Q: The target is a histidine kinase from Alphaproteobacteria, possibly just one domain: MIDWARIAELQQDIGAEDFAELTALFLEEVEGVLDTLSDTARPEALAEQFHFLKGSALNIGFRRLAELCALAEHVAISGQPCGAPIARLRKAYAESKALFLSSEGRRALAG

The starting nanobody is: EVQLVESGGGVVQPGGSLRLSCVASRIPYGIYNMAWYRQTPGNQRDWLATITGNGRTLYADSVKGRFTVSRDNAKNTVYLQMNSLRPEDTALYYCRDLGFDYWGQGTLVTVSS

How does it sit?

A: All structures and binding outcomes here are computer predictions, not measurements. Numbering is sequential, not by an antibody scheme. The nanobody lies across target helices. Its CDR1 meets His51 and Phe52, CDR2 covers Leu22, Leu25 and Phe26, and its framework touches Asp13 and Ile14. In CDR3, Arg96 forms salt bridges with target Glu9 and Asp13, while Phe100 rests against target His51. Each variant is compared with the incumbent, the best design so far.

Q: What does p.Tyr29Val/p.Leu58Asn/p.Leu98Thr do?

A: It is expected to be a much weaker binder, with no reliable pose. Tyr29 in CDR1 covered target Glu48, His51 and Phe52, and Leu58 in CDR2 lay against target Leu22. Smaller or more polar replacements probably bury less nonpolar surface.

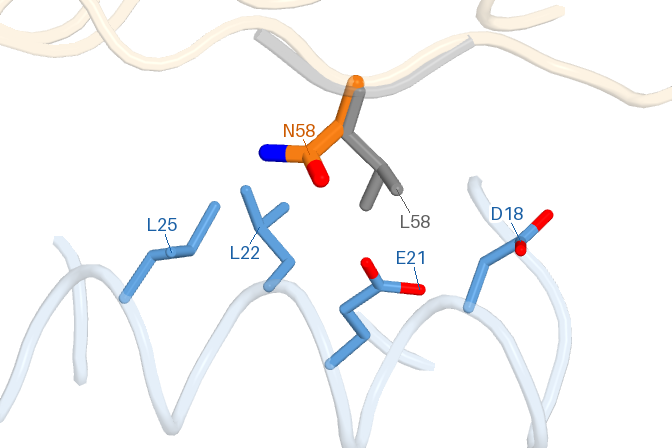
p.Leu58Asn laid onto the earlier pose, with the old side chain gray, the new orange, and target Asp18, Glu21, Leu22 and Leu25 blue. In every panel, a dashed line is a polar contact in that particular model; the text counts only contacts that most of the models share.

Q: And p.Thr52Asp/p.Leu58Val/p.Leu98Ile?

A: The modelled interface deteriorates sharply. In CDR2, Thr52 touched target Phe26, whereas Asp52 sits near target Glu29, where like charges probably repel. Val58 no longer reaches target Asp18, though Ile98 keeps the backbone hydrogen bond to target Arg6.

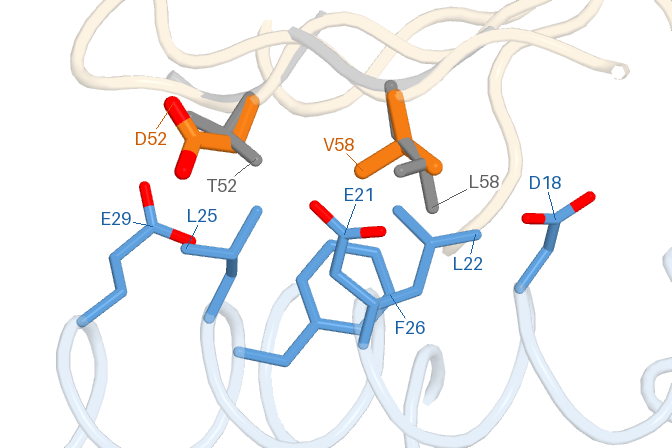
p.Leu58Val and p.Thr52Asp with target Leu22, Phe26 and Glu29.

Q: What about p.Thr52Ile/p.Phe100Tyr?

A: This is predicted to stabilize the complex and becomes the incumbent. Ile52 keeps target Phe26 and also touches Glu29. Tyr100 retains ring contacts and adds hydrogen bonds to target His51, including its backbone. Either gain could offset the hydrogen bonds lost elsewhere.

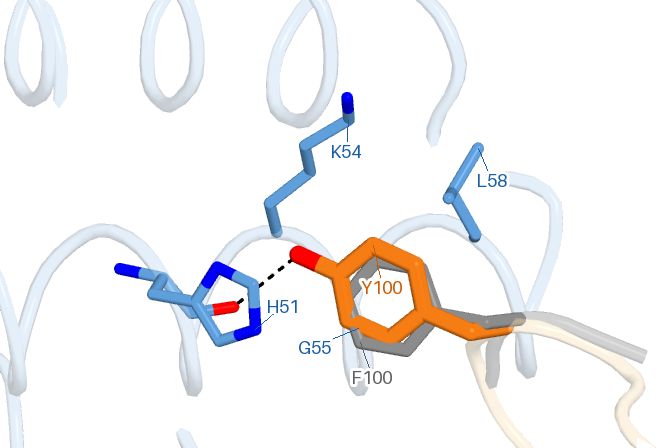
p.Phe100Tyr with target His51, Lys54, Gly55 and Leu58.

Q: How does p.Tyr32Phe/p.Asn33His/p.Tyr100Thr fare?

A: It is expected to hurt. In CDR1, Phe32 lacks the hydroxyl that bonded to target Glu29, although His33 picks up that partner. Thr100 loses steady contact, probably being too short to replace the ring against target His51.

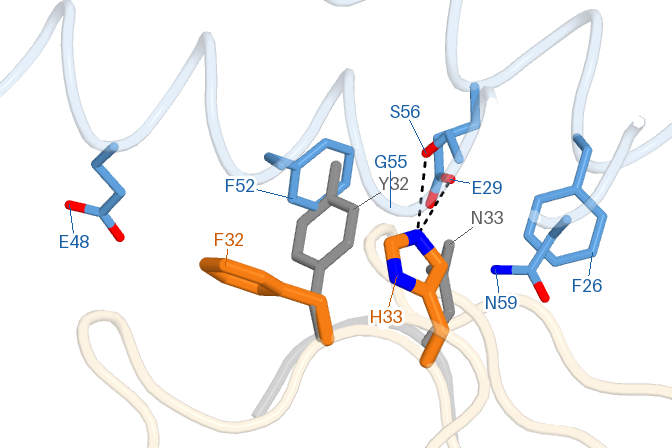
p.Asn33His and p.Tyr32Phe with target Phe26, Glu29, Phe52 and Ser56.

Q: And p.Pro28Thr/p.Asn33Gln/p.Arg56Lys?

A: The modelled interface improves, making this the incumbent. Asn33 hydrogen-bonded to target Ser56, and the longer Gln33 reaches Glu29 and Asn59 too. Lys56 in CDR2 preserves the salt bridge to target Glu28, while Thr28 gives up proline's contact with target His51. Glutamine's reach is a plausible cause, but is not isolated.

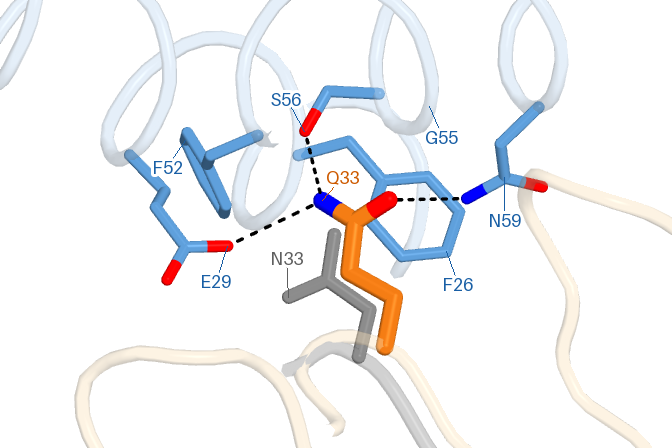
p.Asn33Gln with target Phe26, Glu29, Ser56 and Asn59.

Q: What comes of p.Ile52Arg/p.Gly53Tyr/p.Tyr100Trp?

A: It is predicted to destabilize the complex severely, leaving no dependable pose. Ile52 lay on target Leu25 and Phe26, and Gly53's backbone bonded to target Glu29. Larger residues may crowd this stretch of CDR2, and tryptophan cannot reproduce Tyr100's hydroxyl.

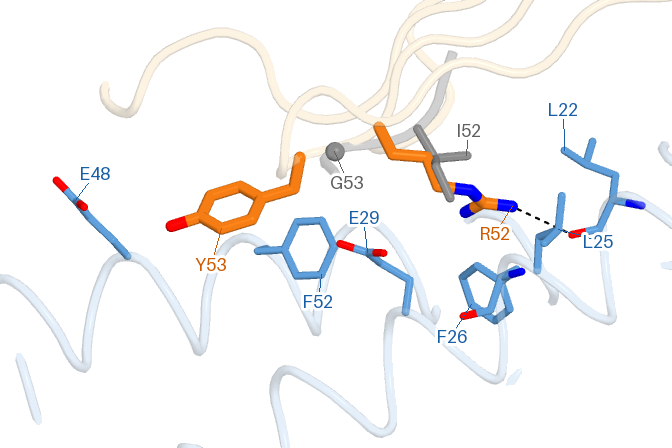
p.Ile52Arg and p.Gly53Tyr with target Leu25, Phe26 and Glu29.

Q: Consider p.Tyr29Trp/p.Tyr32Asp/p.Tyr100His.

A: A far weaker binder is expected, and its placement is uncertain. The tyrosines lined target Ala47, Glu48, His51 and Phe52. Asp32 would replace a hydrogen-bond donor to target Glu48 with a repelling charge, though the altered rings could also matter.

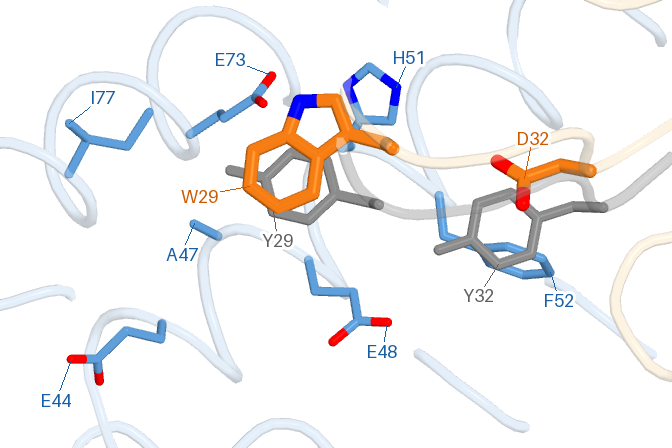
p.Tyr29Trp and p.Tyr32Asp with target Ala47, Glu48, His51 and Phe52.

Q: What about p.Tyr32Ser/p.Leu98Ile?

A: The pair is expected to hurt. Ser32 still touches target Phe52 but loses the bond to Glu48. In CDR3, Ile98 keeps target Arg6 and Asn59 but loses Phe26, suggesting that leucine's shape fits better. Arg96's salt bridge to target Glu9 also disappears.

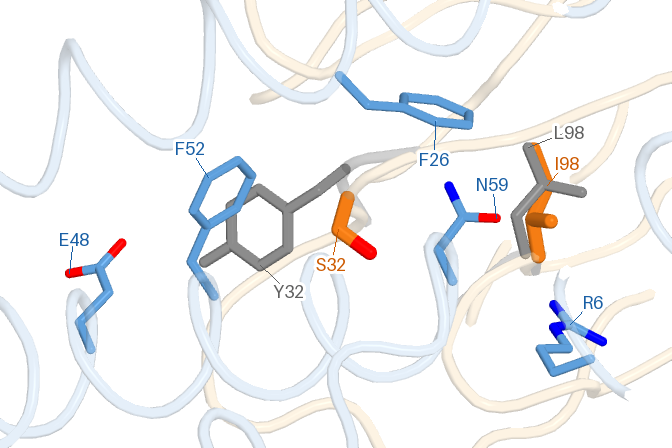
p.Leu98Ile and p.Tyr32Ser with target Arg6, Phe26, Glu48 and Phe52.

Q: And p.Leu58Phe/p.Tyr100Phe?

A: The modelled interface deteriorates. Phe58 adds contact with target Leu25, but Phe100, while packing as before, loses the hydrogen bonds to target His51. That suggests the hydroxyl matters, although Tyr32 and Gln33 also lose bonds.

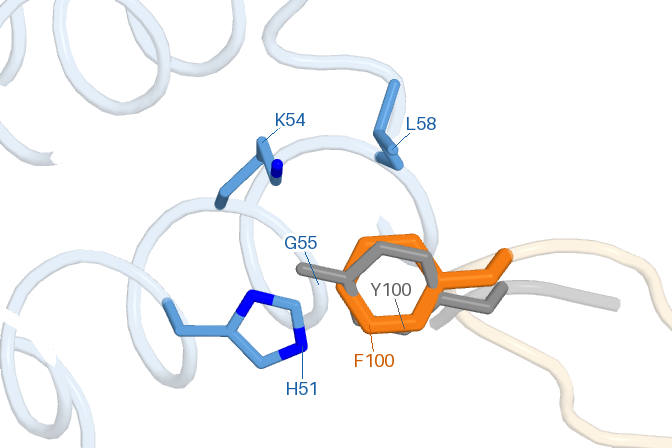
p.Tyr100Phe with target His51, Lys54, Gly55 and Leu58.

Q: How does p.Tyr29Phe/p.Ile52Leu/p.Arg96Leu compare?

A: It is expected to be a weaker binder. Phe29 keeps tyrosine's contacts, and Leu52 keeps target Leu25 and Phe26 but not Glu29. Uncharged Leu96 forfeits the salt bridges to target Glu9 and Asp13, perhaps the main cost.

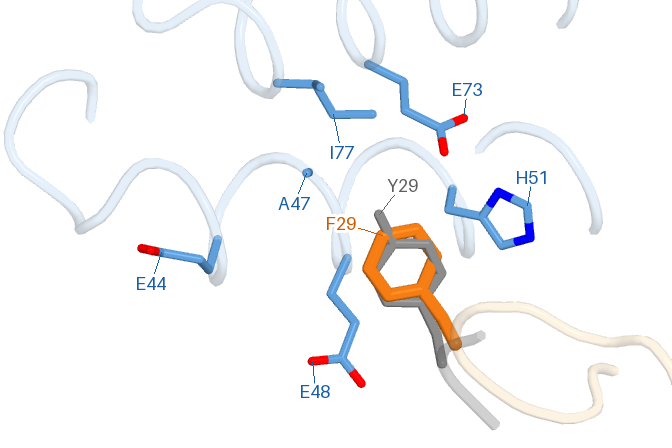
p.Tyr29Phe with target Ala47, Glu48 and His51.

Q: What does p.Tyr32Met/p.Arg96Thr/p.Leu98Glu do?

A: It is predicted to destabilize the complex greatly, and no pose is trustworthy. Met32 cannot replace tyrosine's bond to target Glu48, and Thr96 cannot form salt bridges. Glu98 would put charge where leucine touched target Phe26.

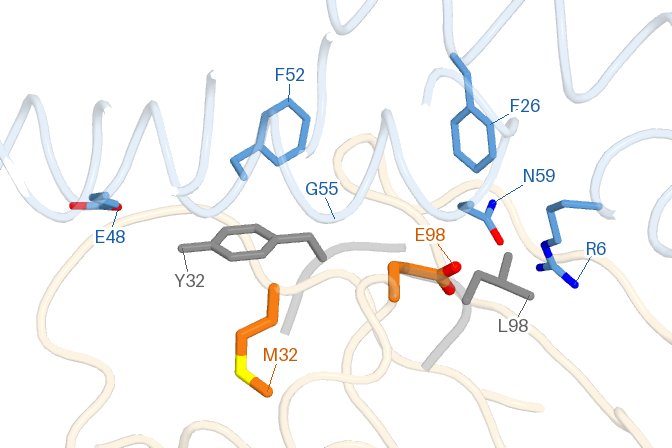
p.Leu98Glu and p.Tyr32Met with target Arg6, Phe26, Glu48 and Phe52.

Q: And p.Tyr29Thr/p.Asn54Arg?

A: The modelled interface deteriorates badly. Tyr29 spanned target Ala47, Glu48 and His51, but Thr29 only grazes His51. In CDR2, Arg54 loses the backbone bond to target Glu29 and merely brushes it, forming no salt bridge despite the opposite charge.

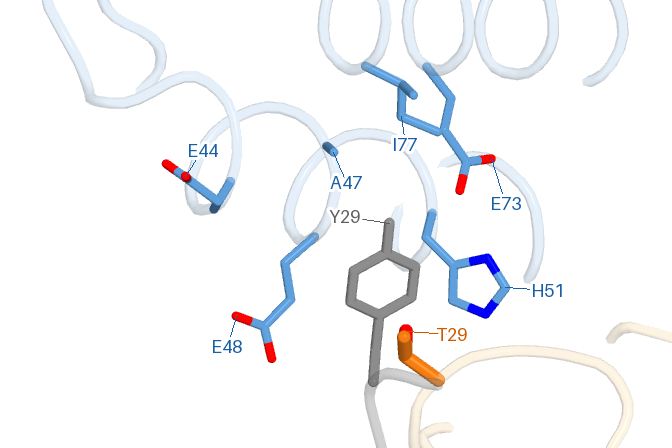
p.Tyr29Thr with target Ala47, Glu48 and His51.

Q: What about p.Tyr29Leu/p.Arg96Glu/p.Tyr100Thr?

A: These are expected to hurt greatly, with no credible pose. Both rings against target His51 are gone, and Glu96 would face the acidic target residues that arginine paired with.

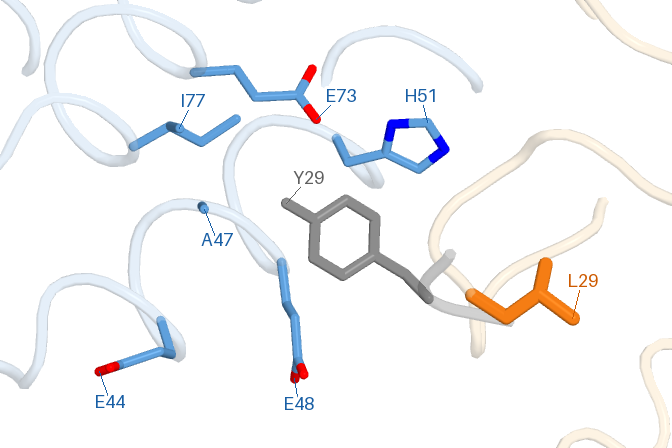
p.Tyr29Leu with target Ala47, Glu48 and His51.

Q: And p.Thr50Ala/p.Ile52Arg/p.Arg96Ala?

A: A much weaker binder is expected, without a settled pose. In CDR2, Thr50 covered target Leu22 and Phe26. Alanine offers less surface, Arg52 brings charge to that nonpolar patch, and Ala96 removes the salt bridges. Any of these could contribute.

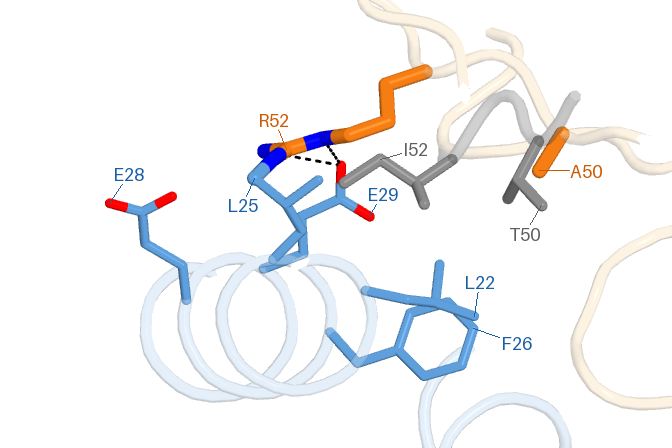
p.Ile52Arg and p.Thr50Ala with target Leu22, Leu25 and Phe26.

Q: How does p.Thr57Ser/p.Leu58Met/p.Asp101Asn fare?

A: It is predicted to stabilize the complex and becomes the incumbent. Flexible Met58 keeps target Glu21 and Leu22 and adds Asp18. Neither Ser57 in CDR2 nor Asn101 in CDR3 makes steady contact, though losing Asp101's charge may suit this acidic target. Some contacts vanish elsewhere, so the gain is not fully explained.

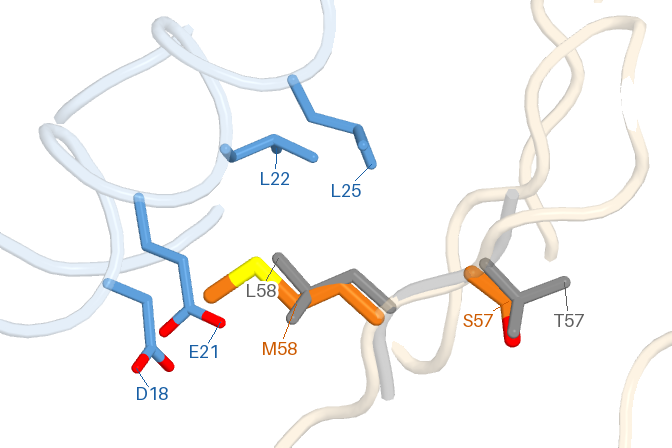
p.Leu58Met and p.Thr57Ser with target Asp18, Glu21, Leu22 and Leu25.

Q: What comes of p.Met58Leu/p.Leu98Trp/p.Tyr100Asp?

A: The modelled interface deteriorates steeply. The binder's Leu58 touches the same residues as methionine did, and Trp98 trades target Phe26 for Leu10 and Leu22. Asp100 loses tyrosine's whole hold around target His51, probably the largest cost.

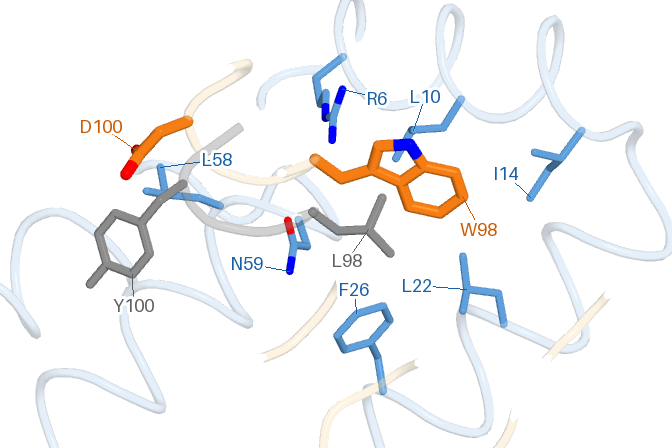
p.Leu98Trp and p.Tyr100Asp with target Leu10, Leu22, Phe26 and Leu58.

Q: And p.Tyr29Leu/p.Asn54Lys?

A: This is expected to hurt considerably. Leu29 keeps target His51 but loses Ala47 and Glu48, again suggesting that a ring fits better. Lys54 gains packing and a backbone bond at target Glu29, but Gln33 loses its bond there.

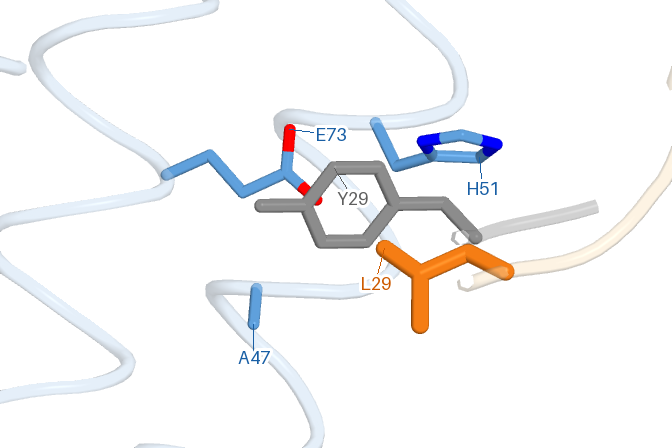
p.Tyr29Leu with target Ala47, His51 and Glu73, the old binder laid onto the new pose.

Q: Which design is best overall?

A: The incumbent carrying p.Pro28Thr/p.Asn33Gln/p.Thr52Ile/p.Arg56Lys/p.Thr57Ser/p.Leu58Met/p.Phe100Tyr/p.Asp101Asn is expected to be a far stronger binder than the start, with a confidently modelled interface: EVQLVESGGGVVQPGGSLRLSCVASRITYGIYQMAWYRQTPGNQRDWLATIIGNGKSMYADSVKGRFTVSRDNAKNTVYLQMNSLRPEDTALYYCRDLGYNYWGQGTLVTVSS

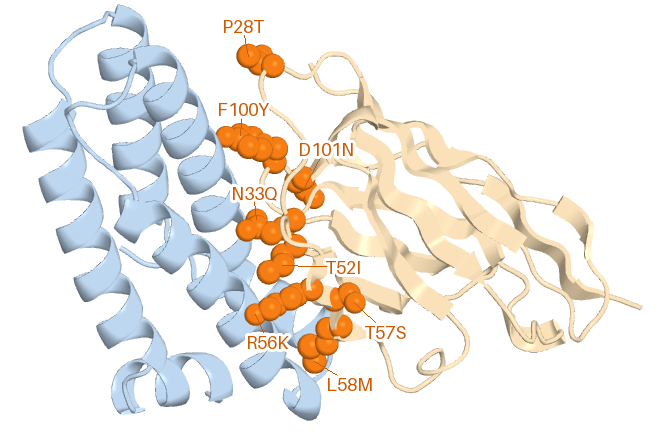
The final complex, with the target pale blue, the binder pale orange and side chains differing from the start as orange spheres.

Q: What does this target want from a binder?

A: Mutations always came in groups, so individual preferences are inferences. The predictions favor aromatic rings at binder positions 29, 32 and 100 around target His51 and Phe52, especially a tyrosine at 100 that can hydrogen-bond. They favor Thr50, Ile52, Met58 or Leu58, and Leu98 over the target's nonpolar Leu22, Leu25 and Phe26. Gln33 supplies hydrogen bonds to target Glu29 and Ser56, while Arg96 and Lys56 pair with target acids. The predictions disfavor shrinking the rings, removing Arg96, placing acids near target carboxylates, and adding charge or much bulk at positions 52 to 54.